Our target is a bacterial protein containing a PIN domain. The site we are looking at combines strands, loops and helices, with hydrophobic side chains lying among several lysines and an arginine.

Here is the target: MSGRYLLDTNAIINLLKDENASFKFKDKKGVYFVSIITEMELLSFKDITKQDKIKIKKFLPKSCIININKAIKDKTIELRKKKSIKLPDAVICATAMVKNLTLVSDDERLSKIKGLNIVALSDFVD

And here is our starting minibinder, 66 residues long: MKKKLSKKGKEIRKEFDKIYDKLKKKKGKDGVSLKDLQKSQDKYVDQVDDDEKMDILEEVAEEYFN

Structure prediction before any mutation:
Amino acid sequence: MSGRYLLDTNAIINLLKDENASFKFKDKKGVYFVSIITEMELLSFKDITKQDKIKIKKFLPKSCIININKAIKDKTIELRKKKSIKLPDAVICATAMVKNLTLVSDDERLSKIKGLNIVALSDFVD
Amino acid sequence: MKKKLSKKGKEIRKEFDKIYDKLKKKKGKDGVSLKDLQKSQDKYVDQVDDDEKMDILEEVAEEYFN
């Protein structure tokens, strides 16, 4: 059975810095997604070049991008009421929880959120 | 047991099969990546909701990249 994963923004940044794209995910049958907030964060970098945009769009086809629907919005609001968590992180965590995805993130603060399945990027890539 | 897809979702799922066959002929089986297939379908995948996008992608991954 293949896993369903959500990569946070920092995980994507780290993977894109690998110029050879030599990383291999440990779950070879896994399916990988990102939140639309991650695409927004990546494409809104102030000093982004045209080549950077091409690289990001190639790495993030539309079928891997999960939009913010009502359920994700409501969960995001709930998380923000209970935790001191930045809005983009709350959207990402809410997306993982609502869509039953395993979050790939090195942010130790997110590992304490009840009901969130999380793995570190270093444990997820070879 | 496979998830049930909408009529539009079934159409998109079939397009993945057609593109896979085309890329396999051009690049060989080992040269076809899941990201290549995803990119070829970008203009169509907005026609279904995110749950169907996820189900279609999981089916494609299991069938062709198992």

The binder's second helix lies along the target's Pro61, Lys62 and Ser63, while its third covers the target's Phe33, Ile66 and Lys99. Every structure and binding outcome here is a computational estimate, and none has been measured. Each mutant is made from the best design so far, which we call the running best, and mutations are always in the binder.

## Gln41 and Glu58

We begin with Gln41 to Met and Glu58 to Thr. Gln41, in the second helix, has no steady partner, while Glu58, in the third, forms a salt bridge with the target's Arg4.

In the prediction, the pair seems favorable to binding, so we carry both forward. Met41 rests against the target's Ser63, and Thr58 only grazes Arg4. The binder's Gln38 and Asp42 also gain hydrogen bonds to the target's backbone, which may outweigh the lost bridge, though we cannot credit either mutation alone.

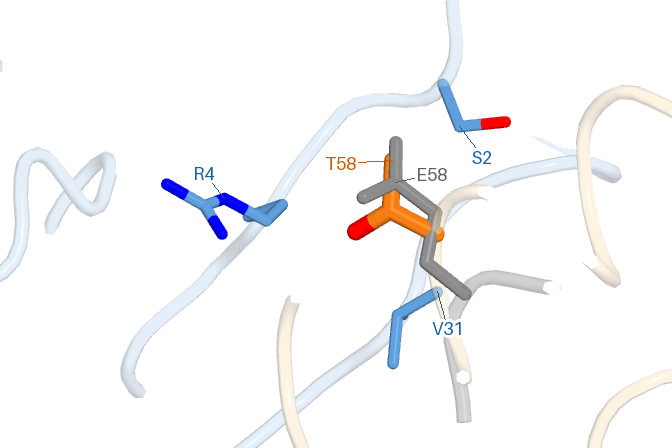
Glu58 to Thr, with the old side chain gray, the new one orange, and the target's Ser2, Arg4 and Val31 blue. Dashes in these pictures mark polar contacts in a single prediction; the text follows the consensus of the predictions, so the two can differ.

## Lys39 and Leu57

Next come Lys39 to Glu and Leu57 to Glu. Lys39 brushes the target's Pro61 and Ser63, and Leu57, in the third helix, lies against its Val31 and Phe33.

Under these mutations, the interface is predicted to weaken. Glu39 stays peripheral, while Glu57 keeps the target's Phe33, loses Val31 and hydrogen-bonds to Ser63. A charge probably suits this hydrophobic patch poorly.

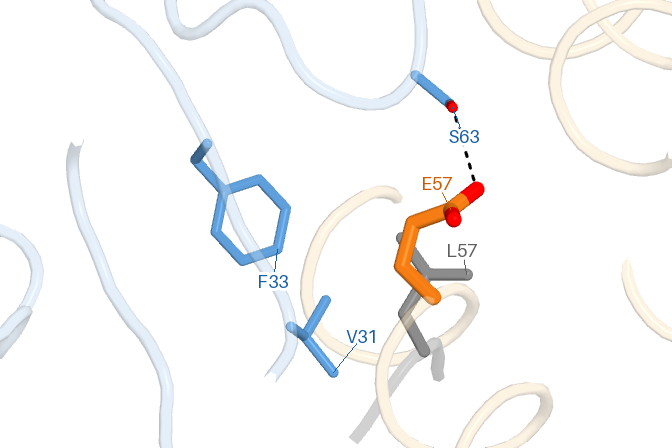
Leu57 to Glu, beside the target's Val31, Phe33 and Ser63.

## Asp42

Now take Asp42 to Trp. From the second helix, the aspartate touches the target's Pro61 and hydrogen-bonds to the backbone of Lys62 and Ser63, as well as the serine's side chain.

Predicted binding strength is far lower than for the running best. Trp42 merely skims the target's Lys62, presumably because a bulky ring cannot replace a small carboxylate accepting several hydrogen bonds at once.

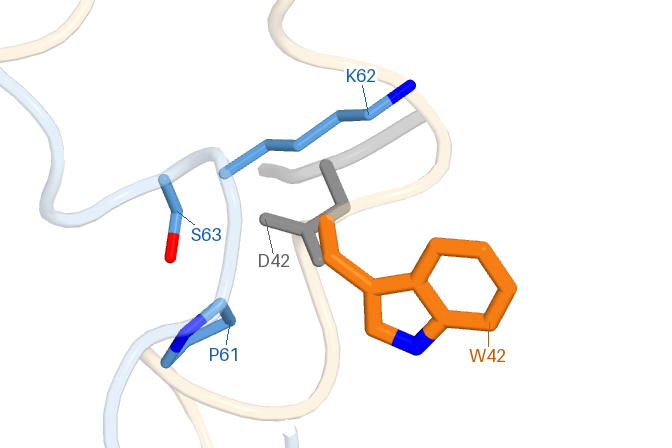
Asp42 to Trp, with the target's Pro61, Lys62 and Ser63.

## Asp51

Asp51 to Gly changes a third-helix residue that pairs with the target's Lys99.

This mutation seems unfavorable to modelled binding. Glycine hardly reaches that lysine, so the salt bridge goes, and its flexibility may also loosen the helix.

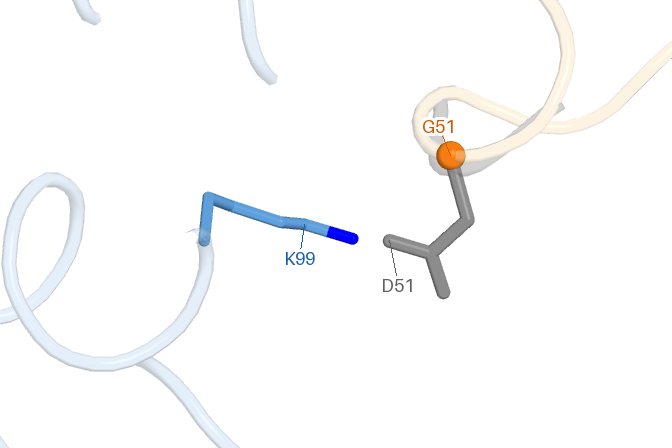
Asp51 to Gly, opposite the target's Lys99.

## Lys39 and Leu57 again

Here we have Lys39 to Asp, near the target's Pro61, and Leu57 to Ser, where leucine covers the target's Val31 and Phe33.

The interface is expected to become weaker. Asp39 makes little contact, and Ser57 retains only the target's Phe33. Both polar replacements for Leu57 thus accompany a loss, but each comes with a charge reversal at position 39, so the cause is unresolved.

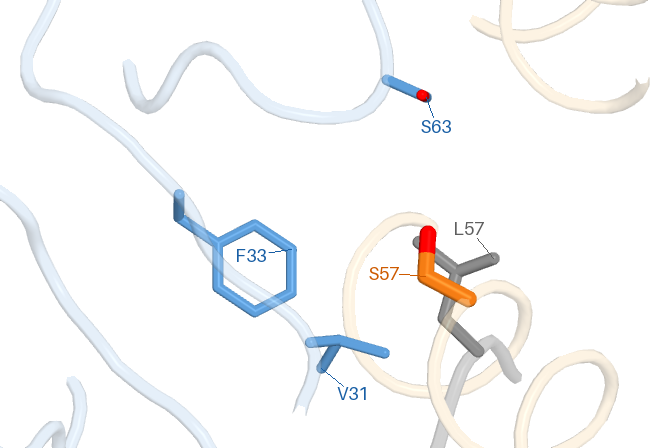
Leu57 to Ser, near the target's Val31, Phe33 and Ser63.

## Met54

Consider Met54 to Ile, in the third helix. The methionine sits against the target's Phe33, Ile66 and Lys99.

Computed binding strength is higher than for the running best, and we keep the mutation. Ile54 holds those partners and adds the target's Arg4 and Leu101. A branched, less flexible hydrophobic side chain probably fits this patch more snugly.

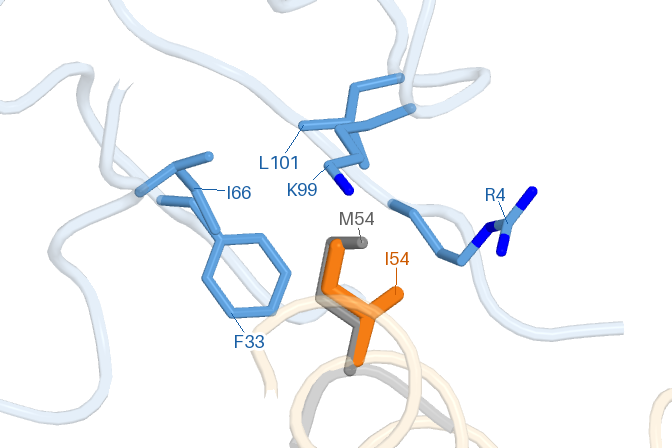
Met54 to Ile, among the target's Arg4, Phe33, Ile66, Lys99 and Leu101.

## Phe65

At the end of the third helix, Phe65 to Asn replaces a ring that just grazes the target's Lys29.

Placed in the running best, it is predicted to be unfavorable to binding. Asn65 gains a hydrogen bond to the backbone of the target's Lys28, so the contacts do not explain the loss.

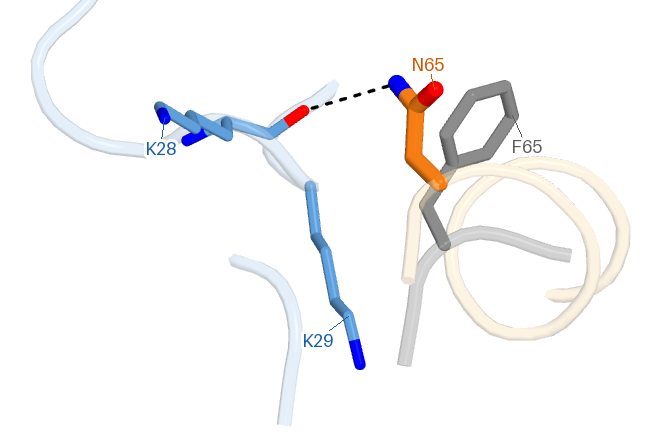
Phe65 to Asn, by the target's Lys28 and Lys29.

## Leu34 and Asn66

This mutant combines Leu34 to Val and Asn66 to Ser. Leu34, in the second helix, lies along the target's Lys29, Gly30 and Val31, and the terminal Asn66 hydrogen-bonds to that same lysine.

Under this pair, the modelled interface becomes stronger, and both stay. Val34 keeps the target's Lys29 and Val31, while Ser66 nearly lets go. Contacts shrink, so they offer no clear reason for the gain.

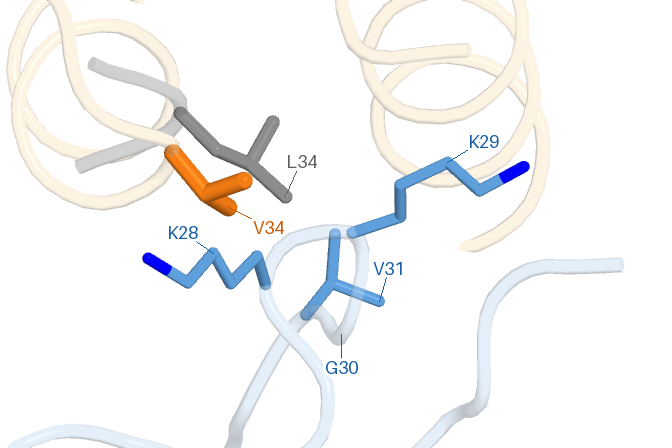
Leu34 to Val, along the target's Lys28 through Val31.

## Ile54 and Glu62

Now we make Ile54 to Asn and Glu62 to Val. Ile54 occupies the patch around the target's Phe33, while Glu62, further along the same helix, hydrogen-bonds to the target's Ser2 and pairs with its Lys29.

Predicted binding strength falls far below the running best, and the binder cannot be placed reliably. Losing hydrophobic packing and a salt bridge together is a plausible cause.

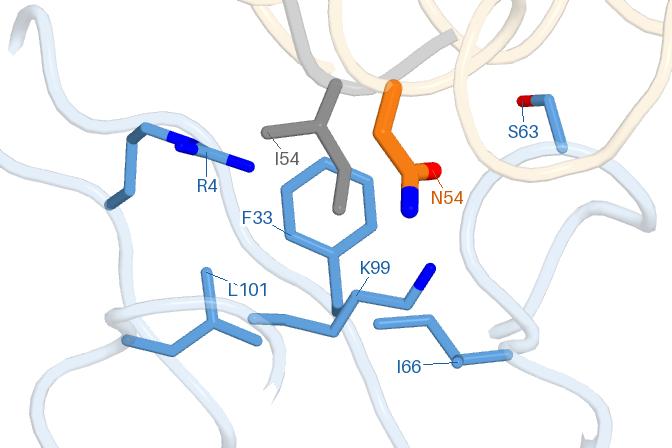
Ile54 to Asn, with the target's Phe33, Ile66, Leu101 and their neighbors.

## Gln38

Back in the second helix, we try Gln38 to Ile. The glutamine hydrogen-bonds to the backbone of the target's Tyr32, and its own backbone bonds to the target's Ser63.

The mutation seems favorable to computed binding and joins the running best. Ile38 keeps the Ser63 bond and nestles among the target's Tyr32, Pro61, Ser63 and Cys64. The binder's Lys35 and Met41 gain hydrogen bonds too. Filling this space is apparently worth more than the glutamine's polar contact.

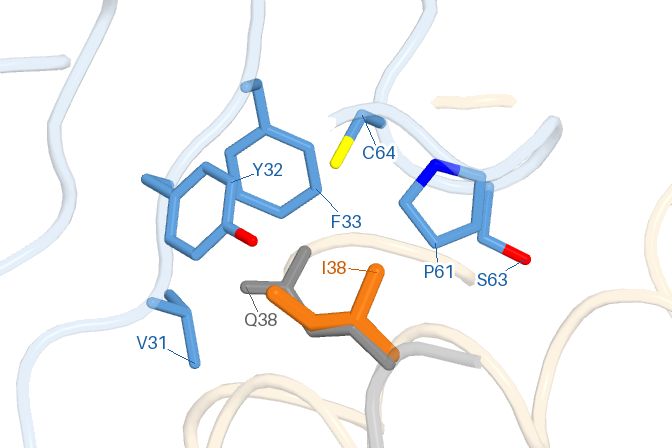
Gln38 to Ile, among the target's Tyr32, Pro61, Ser63 and Cys64.

## Met41 and Asp50

Next are Met41 to Ser and Asp50 to Thr. Met41 leans on the target's Ser63, while Asp50, in the third helix, touches the target's Ile66 and hydrogen-bonds to its Asn67 backbone.

With these mutations, the interface is predicted to weaken. Ser41 trades packing for a hydrogen bond to the same serine, and Thr50 loses the bond to Asn67. Either loss could be responsible.

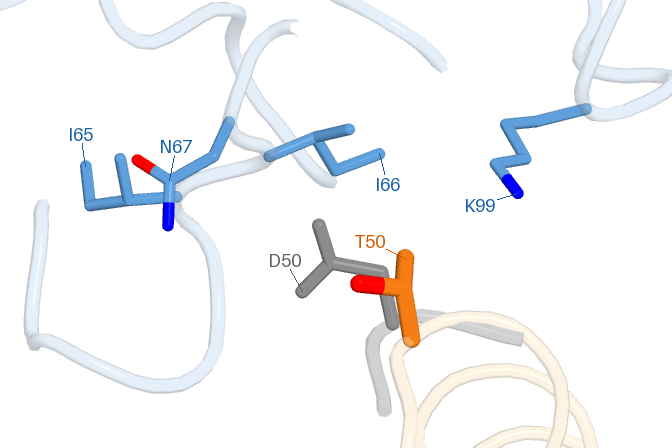
Asp50 to Thr, near the target's Ile65, Ile66, Asn67 and Lys99.

## Lys53

Lys53 to Ile alters a third-helix side chain that hydrogen-bonds to the backbone of the target's Ser63 and Ile65.

Modelled binding strength is much lower than for the running best. Ile53 scarcely meets the target's Ser63, and both bonds vanish. Lysine's reach and its amino group, a good donor to backbone carbonyls, probably matter here.

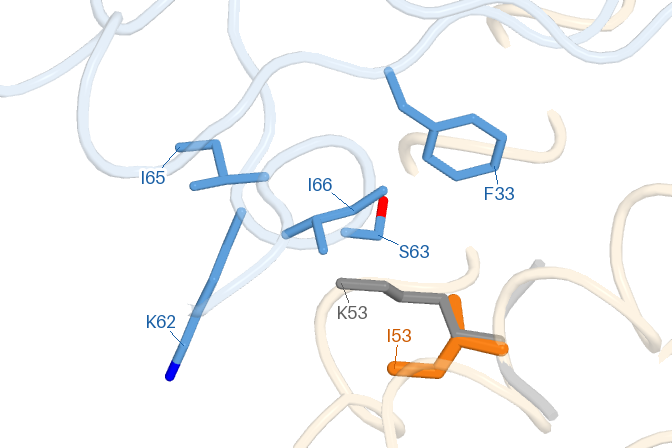
Lys53 to Ile, facing the target's Lys62, Ser63 and Ile65.

## Ile38 and Ile54

Now consider Ile38 to Tyr with Ile54 to Glu. The first isoleucine sits by the target's Tyr32 and Pro61, the second by its Phe33 and Leu101.

Together they seem strongly unfavorable to predicted binding. Tyr38 keeps its partners and adds a hydrogen bond to the target's Tyr32 backbone. Glu54 pairs with the target's Lys99 but loses Arg4 and Leu101. Burying a charge may cost more than the bridge repays, though tyrosine's bulk could contribute.

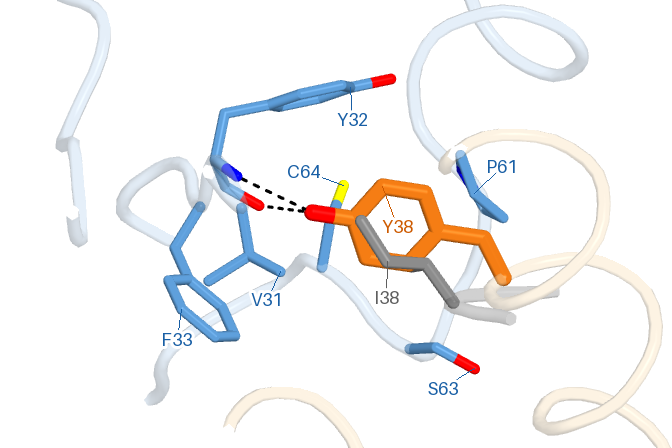
Ile38 to Tyr, beside the target's Tyr32, Pro61, Ser63 and Cys64.

## Ile38 and Lys53

This mutant carries Ile38 to Trp, against the target's Tyr32 and Pro61, and Lys53 to Ser, where lysine bonds to the target's backbone.

The interface is expected to become much weaker. Trp38 makes extensive contact, but Ser53 loses the backbone bonds, and the binder's Val34 loses its packing. Since replacing Lys53 alone is already costly, we cannot assume tryptophan is to blame.

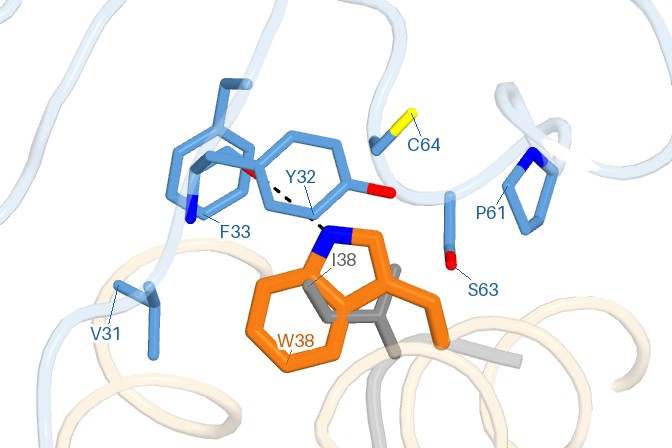
Ile38 to Trp, with the target's Val31, Tyr32, Pro61 and Cys64.

## Lys35 and Asp42

Within the second helix, we make Lys35 to Tyr and Asp42 to Leu. Both original residues hydrogen-bond to the target's backbone, the lysine at Lys58 and the aspartate at Lys62 and Ser63.

Computed binding strength is far below that of the running best. Tyr35 preserves its bond, whereas Leu42 touches the target's Pro61 and Lys62 without any hydrogen bonds. As with tryptophan at this position, the missing carboxylate is the likely problem.

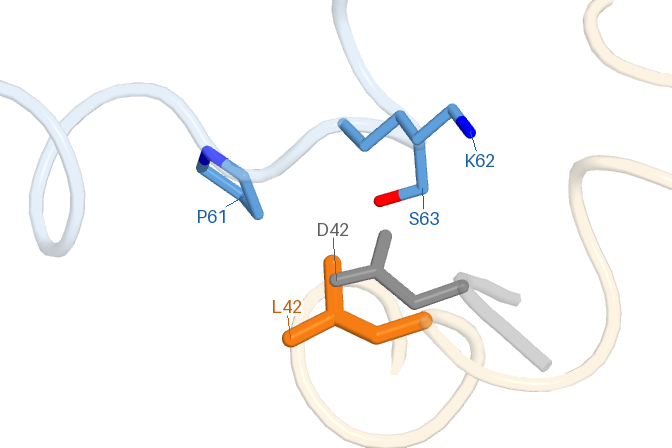
Asp42 to Leu, against the target's Pro61, Lys62 and Ser63.

## Ile54 and Phe65

Here come Ile54 to Tyr, in the patch around the target's Phe33, and Phe65 to Leu, where the ring now rests on the target's Lys29.

The pair is predicted to be very unfavorable to binding. Tyr54 loses the target's Arg4 and Leu101, Leu65 makes only glancing contact, and the second helix's contacts rearrange. Tyrosine may be too large for the place isoleucine fills.

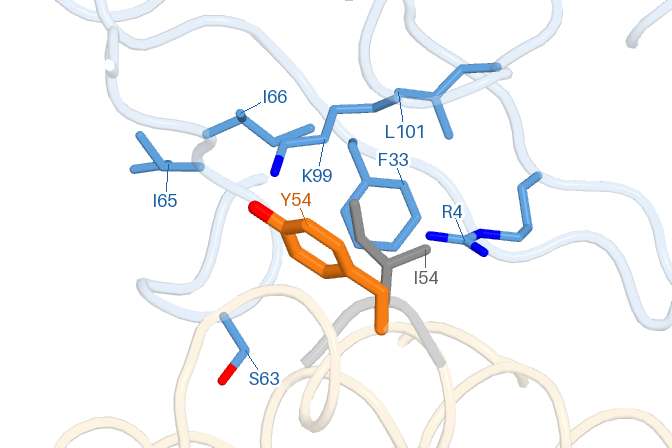
Ile54 to Tyr, among the target's Arg4, Phe33, Ile66, Lys99 and Leu101.

## Val45

Val45 to Ile adds one carbon to a second-helix residue touching the target's Ser63.

Under this mutation, the modelled interface becomes neither clearly stronger nor weaker, so valine stays. Ile45 also reaches the target's Lys62, but the binder's Lys35 loses its hydrogen bond, and the two may roughly cancel.

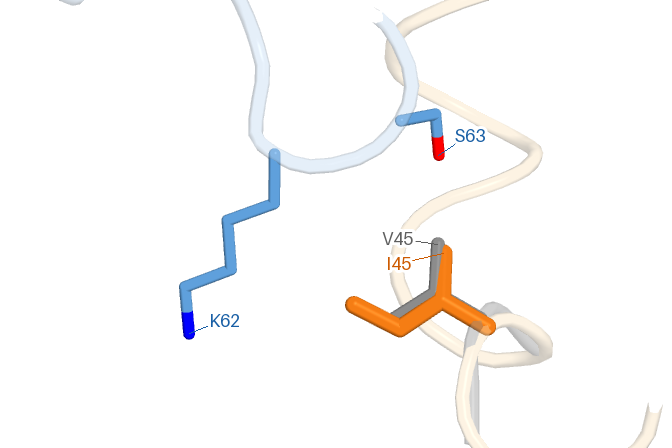
Val45 to Ile, next to the target's Lys62 and Ser63.

## Lys35

Lys35 to Met replaces the side chain that bonds to the backbone of the target's Lys58.

Predicted binding strength seems about level with the running best, which keeps its lysine. Met35 instead settles against the target's Tyr32, Phe59 and Pro61, apparently an even exchange of a hydrogen bond for packing.

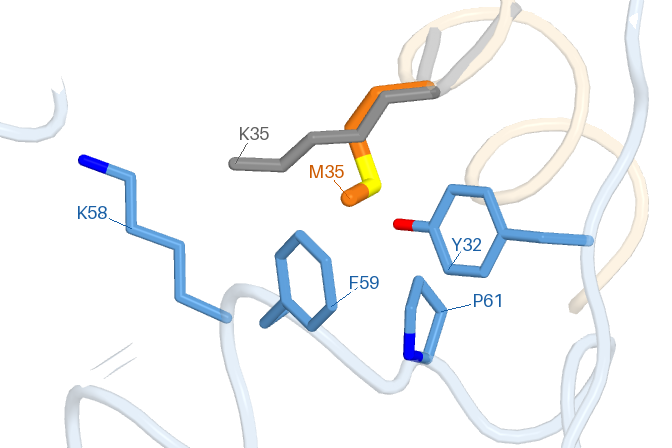
Lys35 to Met, near the target's Tyr32, Lys58, Phe59 and Pro61.

## Asp51 and Glu62

Now take Asp51 to Lys and Glu62 to Met. These acids form salt bridges with the target's Lys99 and Lys29, respectively.

The mutations seem highly unfavorable to computed binding, and no dependable arrangement of the complex emerges. Removing both acids while adding a positive charge probably spoils the match to this lysine-rich surface.

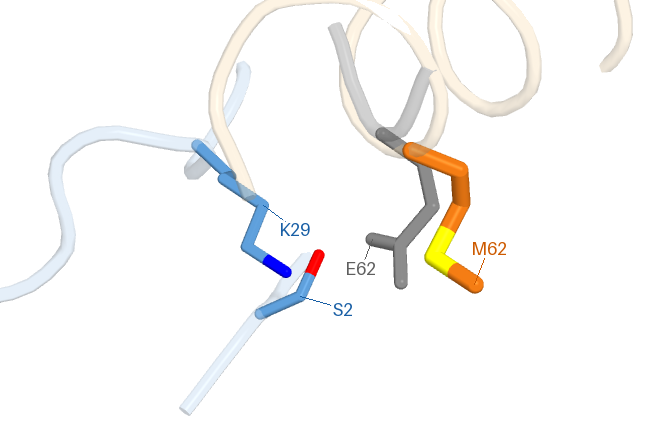
Glu62 to Met, laid onto the earlier design's pose, with the target's Ser2 and Lys29.

## What this target wants

The overall best design carries Leu34 to Val, Gln38 to Ile, Gln41 to Met, Met54 to Ile, Glu58 to Thr and Asn66 to Ser. It is predicted to bind far better than the start, with a confidently modelled interface.

Its sequence is: MKKKLSKKGKEIRKEFDKIYDKLKKKKGKDGVSVKDLIKSMDKYVDQVDDDEKIDILTEVAEEYFS

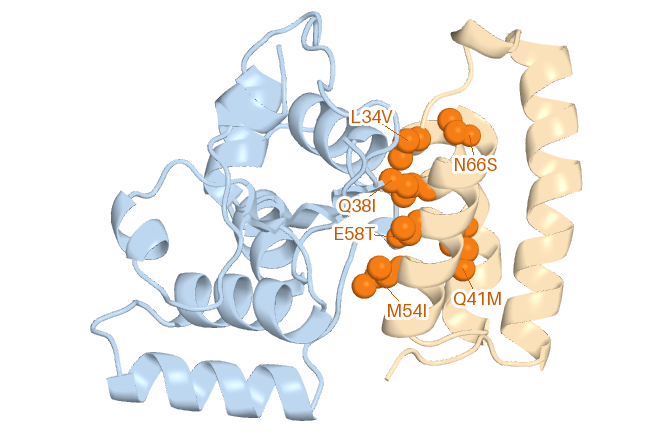
The whole final complex, with the target pale blue, the binder pale orange, and side chains that differ from the start as orange spheres.

The predictions favor compact, branched hydrophobic side chains at binder positions 38 and 54, one against the target's Tyr32 and Pro61, the other against its Phe33, Ile66 and Leu101. Isoleucine helps at each as a single mutation.

They also favor polar side chains that grip the target's backbone from Lys62 to Ile65, namely the binder's Asp42 and Lys53. Every mutant replacing either fares far worse. Around that core, they favor acids facing the target's lysines: Asp51 and, less certainly, Glu62. The binder's Val34, Met41, Asp50 and Leu57 look worth keeping, although that evidence comes from paired mutations, and phenylalanine is preferred to asparagine at 65. There is some freedom at 35 and 45, which tolerate methionine and isoleucine, respectively.

What the predictions discourage is giving up those backbone bonds or the acid at 51. With the same caution about pairs, they also discourage polar residues at 54 and 57 and large aromatic rings at 38 and 54, even where these offer a new hydrogen bond or salt bridge.